Variants of a minibinder against human CPPED1

The starting design was an 88-residue minibinder that sat mainly against loops of the human serine/threonine-protein phosphatase CPPED1.

Target sequence: MSAAEAGGVFHRARGRTLAAFPAEKESEWKGPFYFILGADPQFGLIKAWSTGDCDNGGDEWEQEIRLTEQAVQAINKLNPKPKFFVLCGDLIHAMPGKPWRTEQTEDLKRVLRAVDRAIPLVLVSGNHDIGNTPTAETVEEFCRTWGDDYFSFWVGGVLFLVLNSQFYENPSKCPSLKQAQDQWLDEQLSIARQRHCQHAIVFQHIPLFLESIDEDDDYYFNLSKSTRKKLADKFIHAGVKVVFSGHYHRNAGGTYQNLDMVVSSAIGCQLGRDPHGLRVVVVTAEKIVHRYYSLDELSEKGIEDDLMDLIKKK

Starting design: SMKVEIEIRADSPETLEEIIESVKPIAEILFLKVEITREGDTVRVEIKNVNRDLLRMAFSLINREAARLGAKVELRIEVDGKTIPWTR

Folding the sequences together gives this model.
């Protein structure tokens, strides 16, 4: 039974774990390996913006479907296969309670069913998936639709943490849920310190920062300075090497001490000049190497030889 | 009834021109109706009929470009003729 058929179609994470990667089989270093990161397919966004109605617009998303189908086909051609495909939030455009949300959700599920059954999906919540101001009800809806909003899993001795970053942006209508994630996160980071893991990696939709830990607070795209410093310090103390995010619809990032913040551009609508694309992330014993590819480039040429050499470890 | 004005000040005409050229693509990408005017050392960007999320994105992108160019930025929001403060 493939990972896509186990436990329901898109309820991938349950019990704060991911059954595709049982911890007892993944606790020891087995790299090098790689995974694919995409972000912001956001079915409905292009139409909603073009009509000027972010809340109620977006009554078609055919272009986002074609782009995401192109991403899936590019991934399916890769050999060796990636260990997993992570979508780093904003799966669909319509926020909870907005028109077209059900239809966008069902179309994205249909498109994602075409991913090779040997490649597990990892789904991260974005602000459009769970609301700008999440509530217990919007969190429960996300979890019913896609699986847990935060969880961890191991691949080849590497600990991966998936966070609901909206709790760090605006927990005002769900403070007990934020507290539960904070307690869980402290435990996971303690495990990372105590266990001899090769690396620890975080996925969250909202970047800590776009360029520098000391940058001014943004009006939309970063976490507040006090919040991001607190999280970054926790991550660094626990040995987290990198945080991957979407949300900005542009490639961005920087380094704070030993922590890299990597912001990946969109599969769907772009806010800059980056092509629609995916990020290839290669994990070796010593380091994590990543590169953003356009969908066309990845589909036509595959992964460049230098990254492929790292994956194959000559 | 919501009117938004972004005021950008810089020391050189070259910087102001770069700011204008940076704002145009942002407005195009976000499908915003903007009026851009220049008065001396100041560029004003007026944005009409924008919802809050689009405004947050637009101002974030414009502010980052202005900061990169060393310009000073001020945001003014009016609702029903009353100026209101901007909060994150």
């Amino acid at each position: 039974m493939s990972a896509a058929e186990a436990g329901g179609v898109f309820h991938r994470a349950r019990g704060r774990t991911l059954a595709a990667f049982p911890a007892e089989k993944e606790s020891e270093w087995k790299g090098p390996f790689y995974f694919i990161l995409g972000a912001d397919p956001q079915f409905g966004l292009i139409k909603a913006w073009s009509t000027g109605d972010c809340d109620n617009g977006g009554d078609e998303w055919e272009q986002e479907i074609r782009l995401t189908e192109q991403a899936v086909q590019a991934i399916n051609k890769l050999n060796p296969k990636p260990k997993f495909f992570v979508l780093c939030g904003d799966l669909i455009h319509a926020m909870p309670g907005k028109p077209w949300r059900t239809e966008q959700t069902e179309d994205l599920k249909r498109v994602l069913r075409a991913v090779d059954r040997a490649i597990p999906l990892v789904l991260v919540s974005g602000n459009h998936d769970i609301g700008n101001t999440p509530t217990a009800e919007t969190v429960e809806e996300f979890c019913r639709t896609w699986g847990d909003d935060y969880f961890s899993f191991w691949v080849g001795g590497v600990l991966f943490l998936v966070l609901n970053s909206q709790f760090y942006e605006n927990p005002s209508k769900c403070p007990s849920l934020k507290q539960a994630q904070d307690q869980w996160l402290d435990e996971q980071l303690s495990i990372a310190r105590q266990r001899h893991c090769q690396h620890a990696i975080v996925f969250q939709h909202i970047p800590l920062f776009l360029e520098s830990i000391d940058e001014d607070d943004d009006y939309y795209f970063n976490l507040s300075k006090s919040t991001r410093k607190k999280l970054a310090d926790k991550f660094i103390h626990a040995g987290v090497k990198v945080v991957f995010s979407g949300h900005y619809h542009r490639n961005a990032g920087g380094t704070y001490q030993n922590l890299d913040m990597v912001v990946s551009s969109a599969i769907g609508c772009q806010l800059g000049r980056d092509p629609h694309g995916l990020r290839v992330v290669v994990v070796t014993a010593e380091k994590i190497v990543h590169r953003y590819y356009s969908l066309d480039e990845l589909s036509e040429k595959g992964i460049e030889d230098d990254l492929m050499d790292l994956i194959k470890k000559k | 009834s919501m009117k938004v004005e972004i005021e950008i000040r810089a020391d050189s005409p070259e910087t102001l021109e770069e700011i204008i050229e940076s704002v145009k693509p942002i407005a195009e990408i976000l499908f915003l109706k903007v009026e851009i005017t220049r008065e001396g050392d100041t560029v004003r960007v007026e944005i009409k009929n924008v919802n809050r999320d689009l405004l947050r994105m637009a101002f974030s992108l414009i502010n980052r470009e202005a900061a990169r160019l060393g310009a000073k930025v001020e945001l003014r929001i009016e609702v029903d003729g009353k100026t209101i403060p901007w909060t994150r």

The binder's second helix supplied most contacts, packing against the target's aromatic stretch of Tyr219, Tyr220 and Phe221 and pairing arginines with nearby acidic residues. Its first helix reached target Trp49 and Leu271. All structures and outcomes were computed rather than measured, with binding predicted from a model's scoring of the interface.

1. The first step put proline in place of Arg64 and valine in place of Trp86. The arginine had formed salt bridges with target Glu215 and Asp218, and the tryptophan had rested on target Tyr219. Predicted binding was far weaker, and the starting design remained the working design. No reliable pose emerged, possibly because proline both removed the charge and disturbed the second helix.

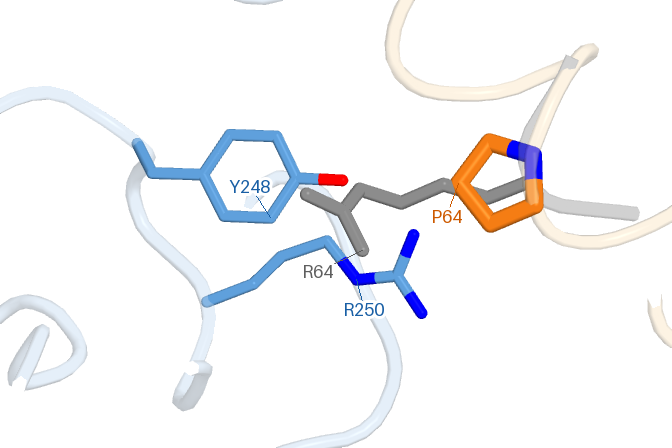
Proline in place of Arg64 with target Tyr248 and Arg250, the old binder overlaid on the new pose (old side chain gray, new orange, target residues blue). In every panel, a dashed line is a polar contact in that particular model; the discussion ignores those that don't recur across predictions.

2. Valine in place of Leu61, which had touched target Phe221, was combined with proline in place of the salt-bridging Arg64. The variant ranked far worse and was set aside. Its placement was uncertain. Valine suits helices less well than leucine, but its effect could not be separated from proline's.

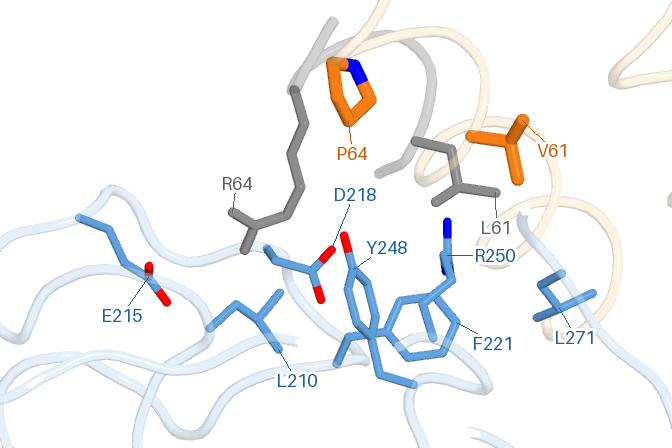
Valine in place of Leu61 and proline in place of Arg64, with target Glu215, Asp218 and Phe221.

3. Tyrosine was tried in place of Asp53, a second-helix residue hydrogen-bonded to target Asn132. The replacement was predicted to weaken binding and was dropped. The ring contacted target Cys54 and Tyr220 and hydrogen-bonded to target His128, but the Asn132 bond disappeared, as did binder Arg56's salt bridge to target Glu169. Accommodating the ring probably cost more than it returned.

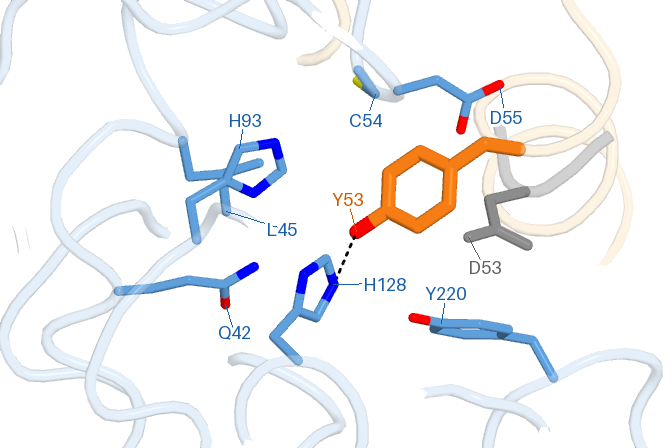
Tyrosine in place of binder Asp53, with target Cys54, His128 and Tyr220.

4. This step put glycine in place of Ser60 and proline in place of Arg64. Both original residues had engaged target Asp218, and the serine also lay against target Phe221. The pair was far inferior by the score and was not kept. The model could not place the binder with confidence, plausibly because both new residues destabilize helices.

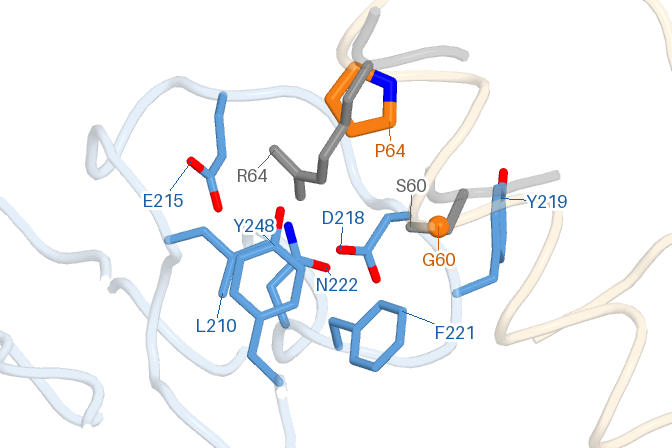
Glycine in place of Ser60 and proline in place of Arg64, with target Glu215, Asp218 and Phe221.

5. Glycine went in place of Phe31, a loop residue lying against target Trp49 and Ser50. Predicted binding was stronger, and this became the working design. Gly31 made a backbone-to-backbone hydrogen bond with Trp49, while binder Leu54 exchanged its contact with Trp49 for target Gly52. Removing the ring may have let the two backbones approach.

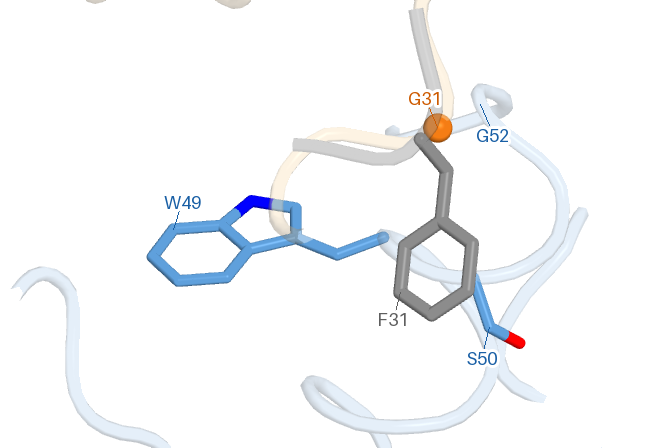
Glycine in place of Phe31, with target Trp49, Ser50 and Gly52.

6. Threonine in place of Gly31, the backbone partner of target Trp49, accompanied isoleucine in place of Arg56. That second-helix arginine had engaged target Glu169, Tyr220 and the Tyr219 backbone. The result ranked far worse and was discarded. Threonine still bonded to the Trp49 backbone and isoleucine touched both tyrosines, but Glu169 lost its salt bridges to binder positions 56 and 88. Lost charge pairing was a likely cause, though neither replacement was tested alone.

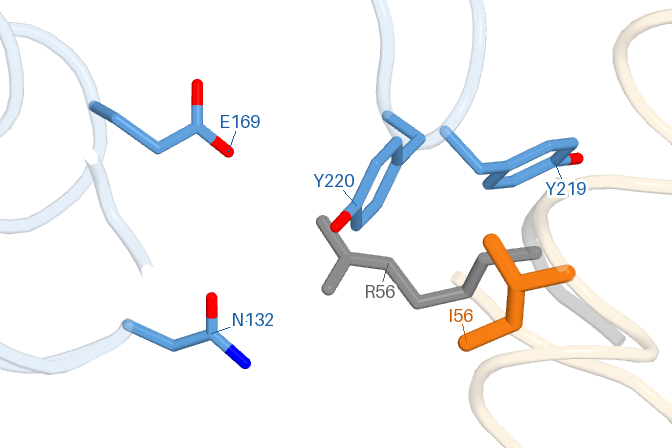
Isoleucine in place of Arg56, with target Glu169, Tyr219 and Tyr220.

7. The second helix received asparagine in place of Leu54, which had touched target Gly52 and Cys54, and glutamine in place of Ala67, which had no stable partner. Predicted binding was essentially unchanged, so the working design stood. Asparagine kept the Cys54 contact and bonded to the Gly52 backbone, while glutamine grazed target Asp216. Losses elsewhere, including binder Arg64's bridge to target Glu215, may have offset these gains.

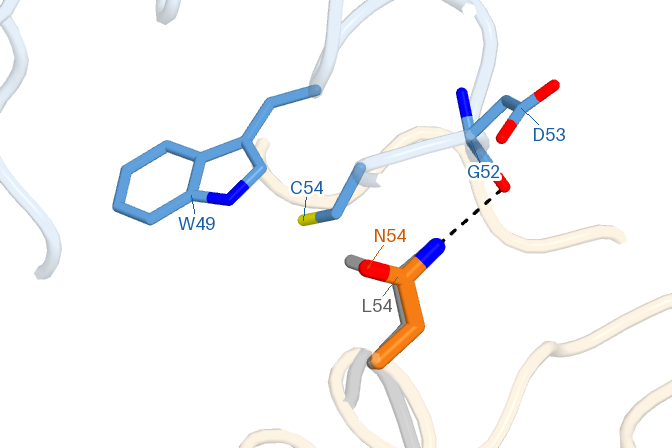
Asparagine in place of Leu54, with target Trp49, Gly52 and Cys54.

8. Arginine in place of Ala67 was paired with phenylalanine in place of Leu75, on the fourth strand. Neither original residue had consistently reached the target. The variant ranked better, and both replacements were carried forward. Phe75 and binder Asn63 gained contact with target Tyr219, whereas Arg67 found no lasting partner. Aromatic packing was a plausible explanation, although extra positive charge near an acidic target loop could also have helped.

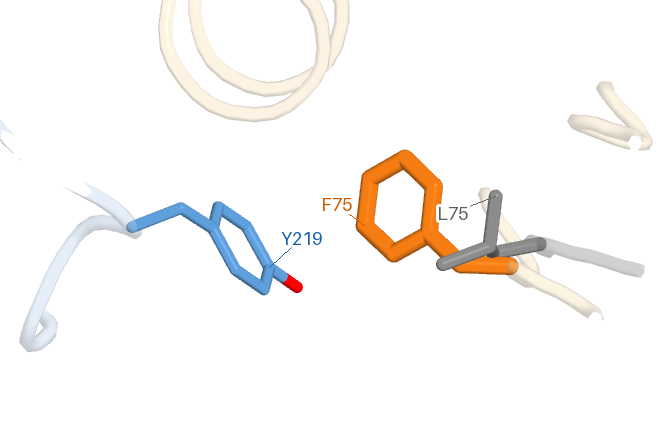
Phenylalanine in place of Leu75, with target Tyr219.

9. Leucine was put in place of both Asn51, a loop residue bonded to target Asp55, and Met57, which had reached target Trp49, Tyr220 and Phe221 from the second helix. Together they were predicted to weaken binding greatly, and neither was retained. Leu51 made no persistent contact, Leu57 missed Trp49, and the binder shifted, losing the hydrogen bonds from its Gly31 and Asp53. Either replacement could have loosened the anchoring.

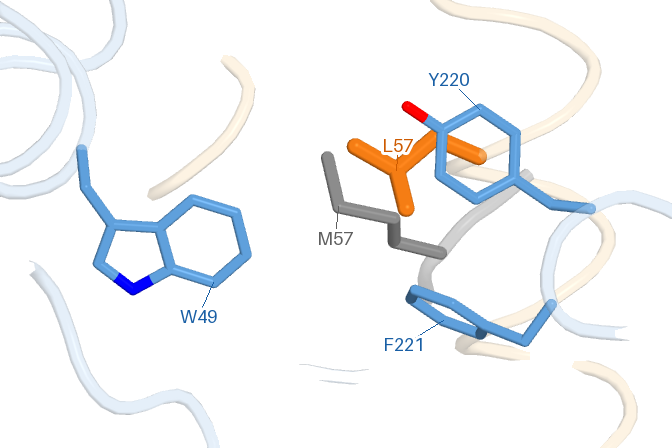
Leucine in place of Met57, with target Trp49, Tyr220 and Phe221.

10. Phenylalanine went in place of both Met57 and Ser60. The methionine had sat among target Trp49, Tyr220 and Phe221, and the serine against target Tyr219 and Phe221. By the score this was far inferior, leaving the working design unchanged. No dependable pose was found, perhaps because the added rings crowded a closely packed surface.

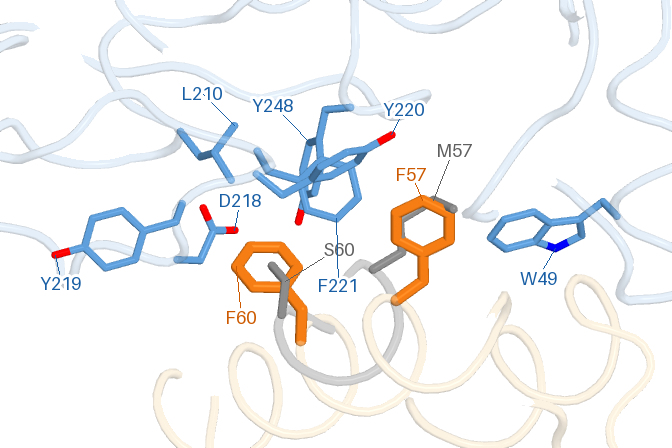
Phenylalanine in place of Met57 and Ser60, with target Trp49, Tyr219, Tyr220 and Phe221.

11. This step put tyrosine in place of Ser22, glutamate in place of Pro25 and aspartate in place of Asn51. The first two sites, on the first helix, had lacked regular contacts, while Asn51 had bonded to target Asp55. Predicted binding was slightly stronger, and all three entered the working design. Tyr22 hydrogen-bonded to target Arg250, Glu25 formed a salt bridge with target Arg273, and Asp51 bonded to the backbone of target Cys54. Repulsion between Asp51 and target Asp55 may have limited the joint benefit.

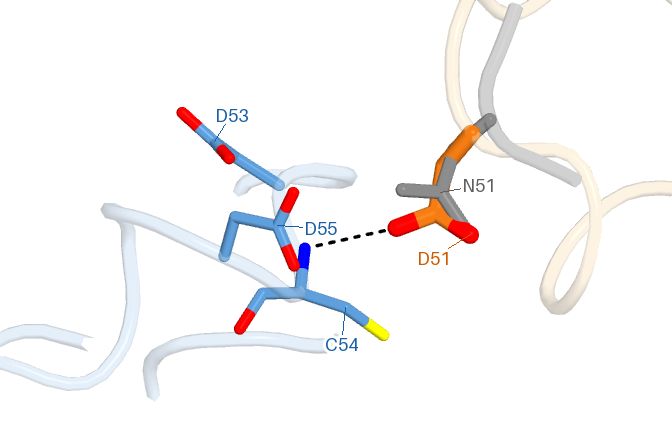
Aspartate in place of Asn51, with target Asp53, Cys54 and Asp55.

12. Methionine in place of Leu30, serine in place of Asp53 and lysine in place of Leu61 were tried together. Between them, the leucines had covered target Trp49, Phe221 and Leu271, and the aspartate had met target Asn132 and Tyr220. The combination ranked far worse and was dropped. It gave no trustworthy pose to interpret, though burying lysine's charge among hydrophobic residues was a possible cause.

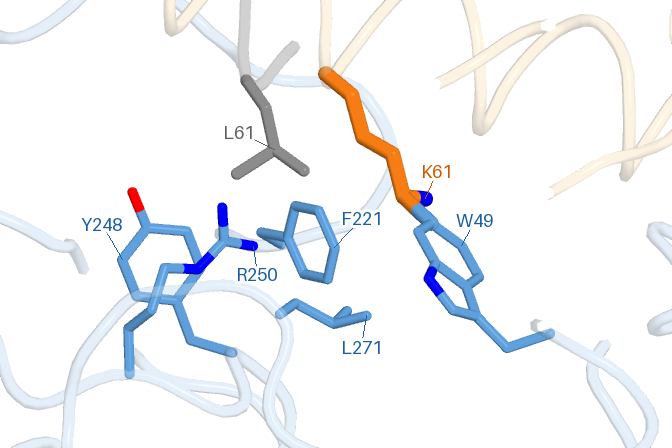
Lysine in place of Leu61, with target Trp49, Phe221 and Leu271.

13. Tyrosine alone went in place of Met57, the partner of target Trp49, Tyr220 and Phe221. Predicted binding was far weaker, so methionine stayed. The binder's position could not be confidently assigned. Together with the leucine and phenylalanine variants, this suggested that the site suited a flexible, unbranched side chain.

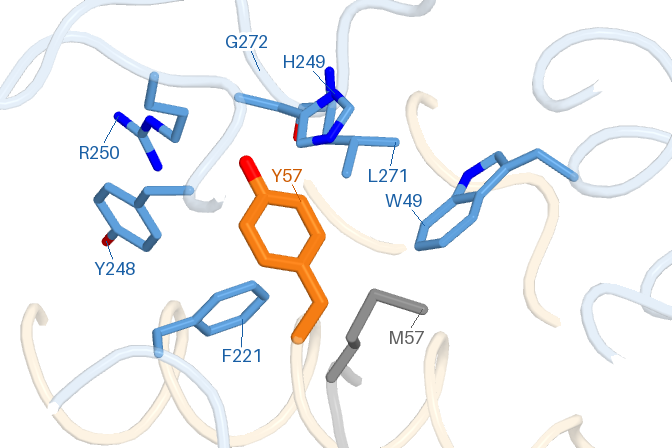
Tyrosine in place of Met57, with target Trp49, Phe221 and Tyr248.

14. Phenylalanine in place of Leu54 came with serine in place of Arg64 and leucine in place of Phe75. On the target, Leu54 had touched Trp49, Gly52 and Cys54, Arg64 had bridged Glu215 and Asp218, and Phe75 had met Tyr219. The variant was inferior by the score and was not adopted. Phe54 spread onto target Ala48 and Asp53, but Ser64 only brushed Tyr219 and Leu75 had no stable contact. Lost salt bridges and aromatic packing probably outweighed the additions, which included a bridge from binder Arg67 to target Asp216.

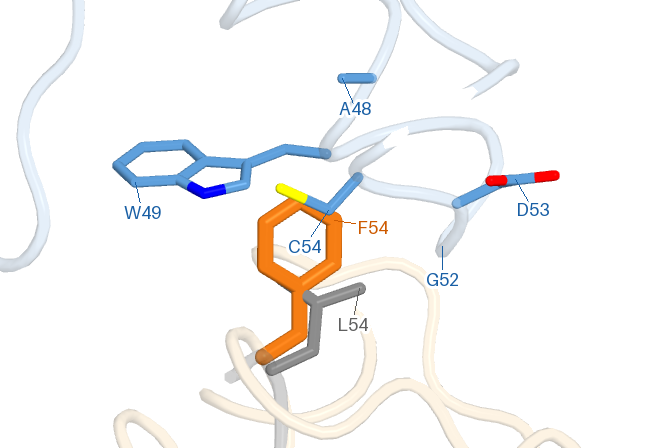
Phenylalanine in place of Leu54, with target Ala48, Trp49, Gly52, Asp53 and Cys54.

The best design overall came from step 11 and ranked far better than the start, with a confidently predicted interface. It carried the replacements Tyr22, Glu25, Gly31, Asp51, Arg67 and Phe75.

Final design: SMKVEIEIRADSPETLEEIIEYVKEIAEILGLKVEITREGDTVRVEIKNVDRDLLRMAFSLINREARRLGAKVEFRIEVDGKTIPWTR

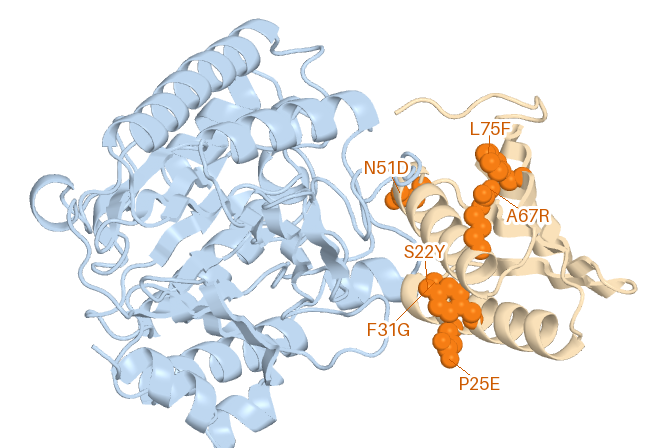
The final complex, with the target pale blue, the binder pale orange and side chains differing from the start as orange spheres.

The predictions favored an intact second helix, with flexible Met57 and hydrophobic Leu61 against the target's aromatic patch, small Ser60 beside it, and compact, polar Asp53 facing target Asn132. They also favored positive charge at binder positions 56, 64 and 88, opposite target Glu169, Glu215 and Asp218, and glycine at binder position 31 beside target Trp49. An aromatic residue at binder position 75 and polar or acidic partners for target Arg250 and Arg273 were supported only within combined replacements. Tyrosine at binder position 53 or 57 was disfavored on its own, as were combinations that put proline in the second helix, removed its salt-bridging arginines or placed lysine at position 61.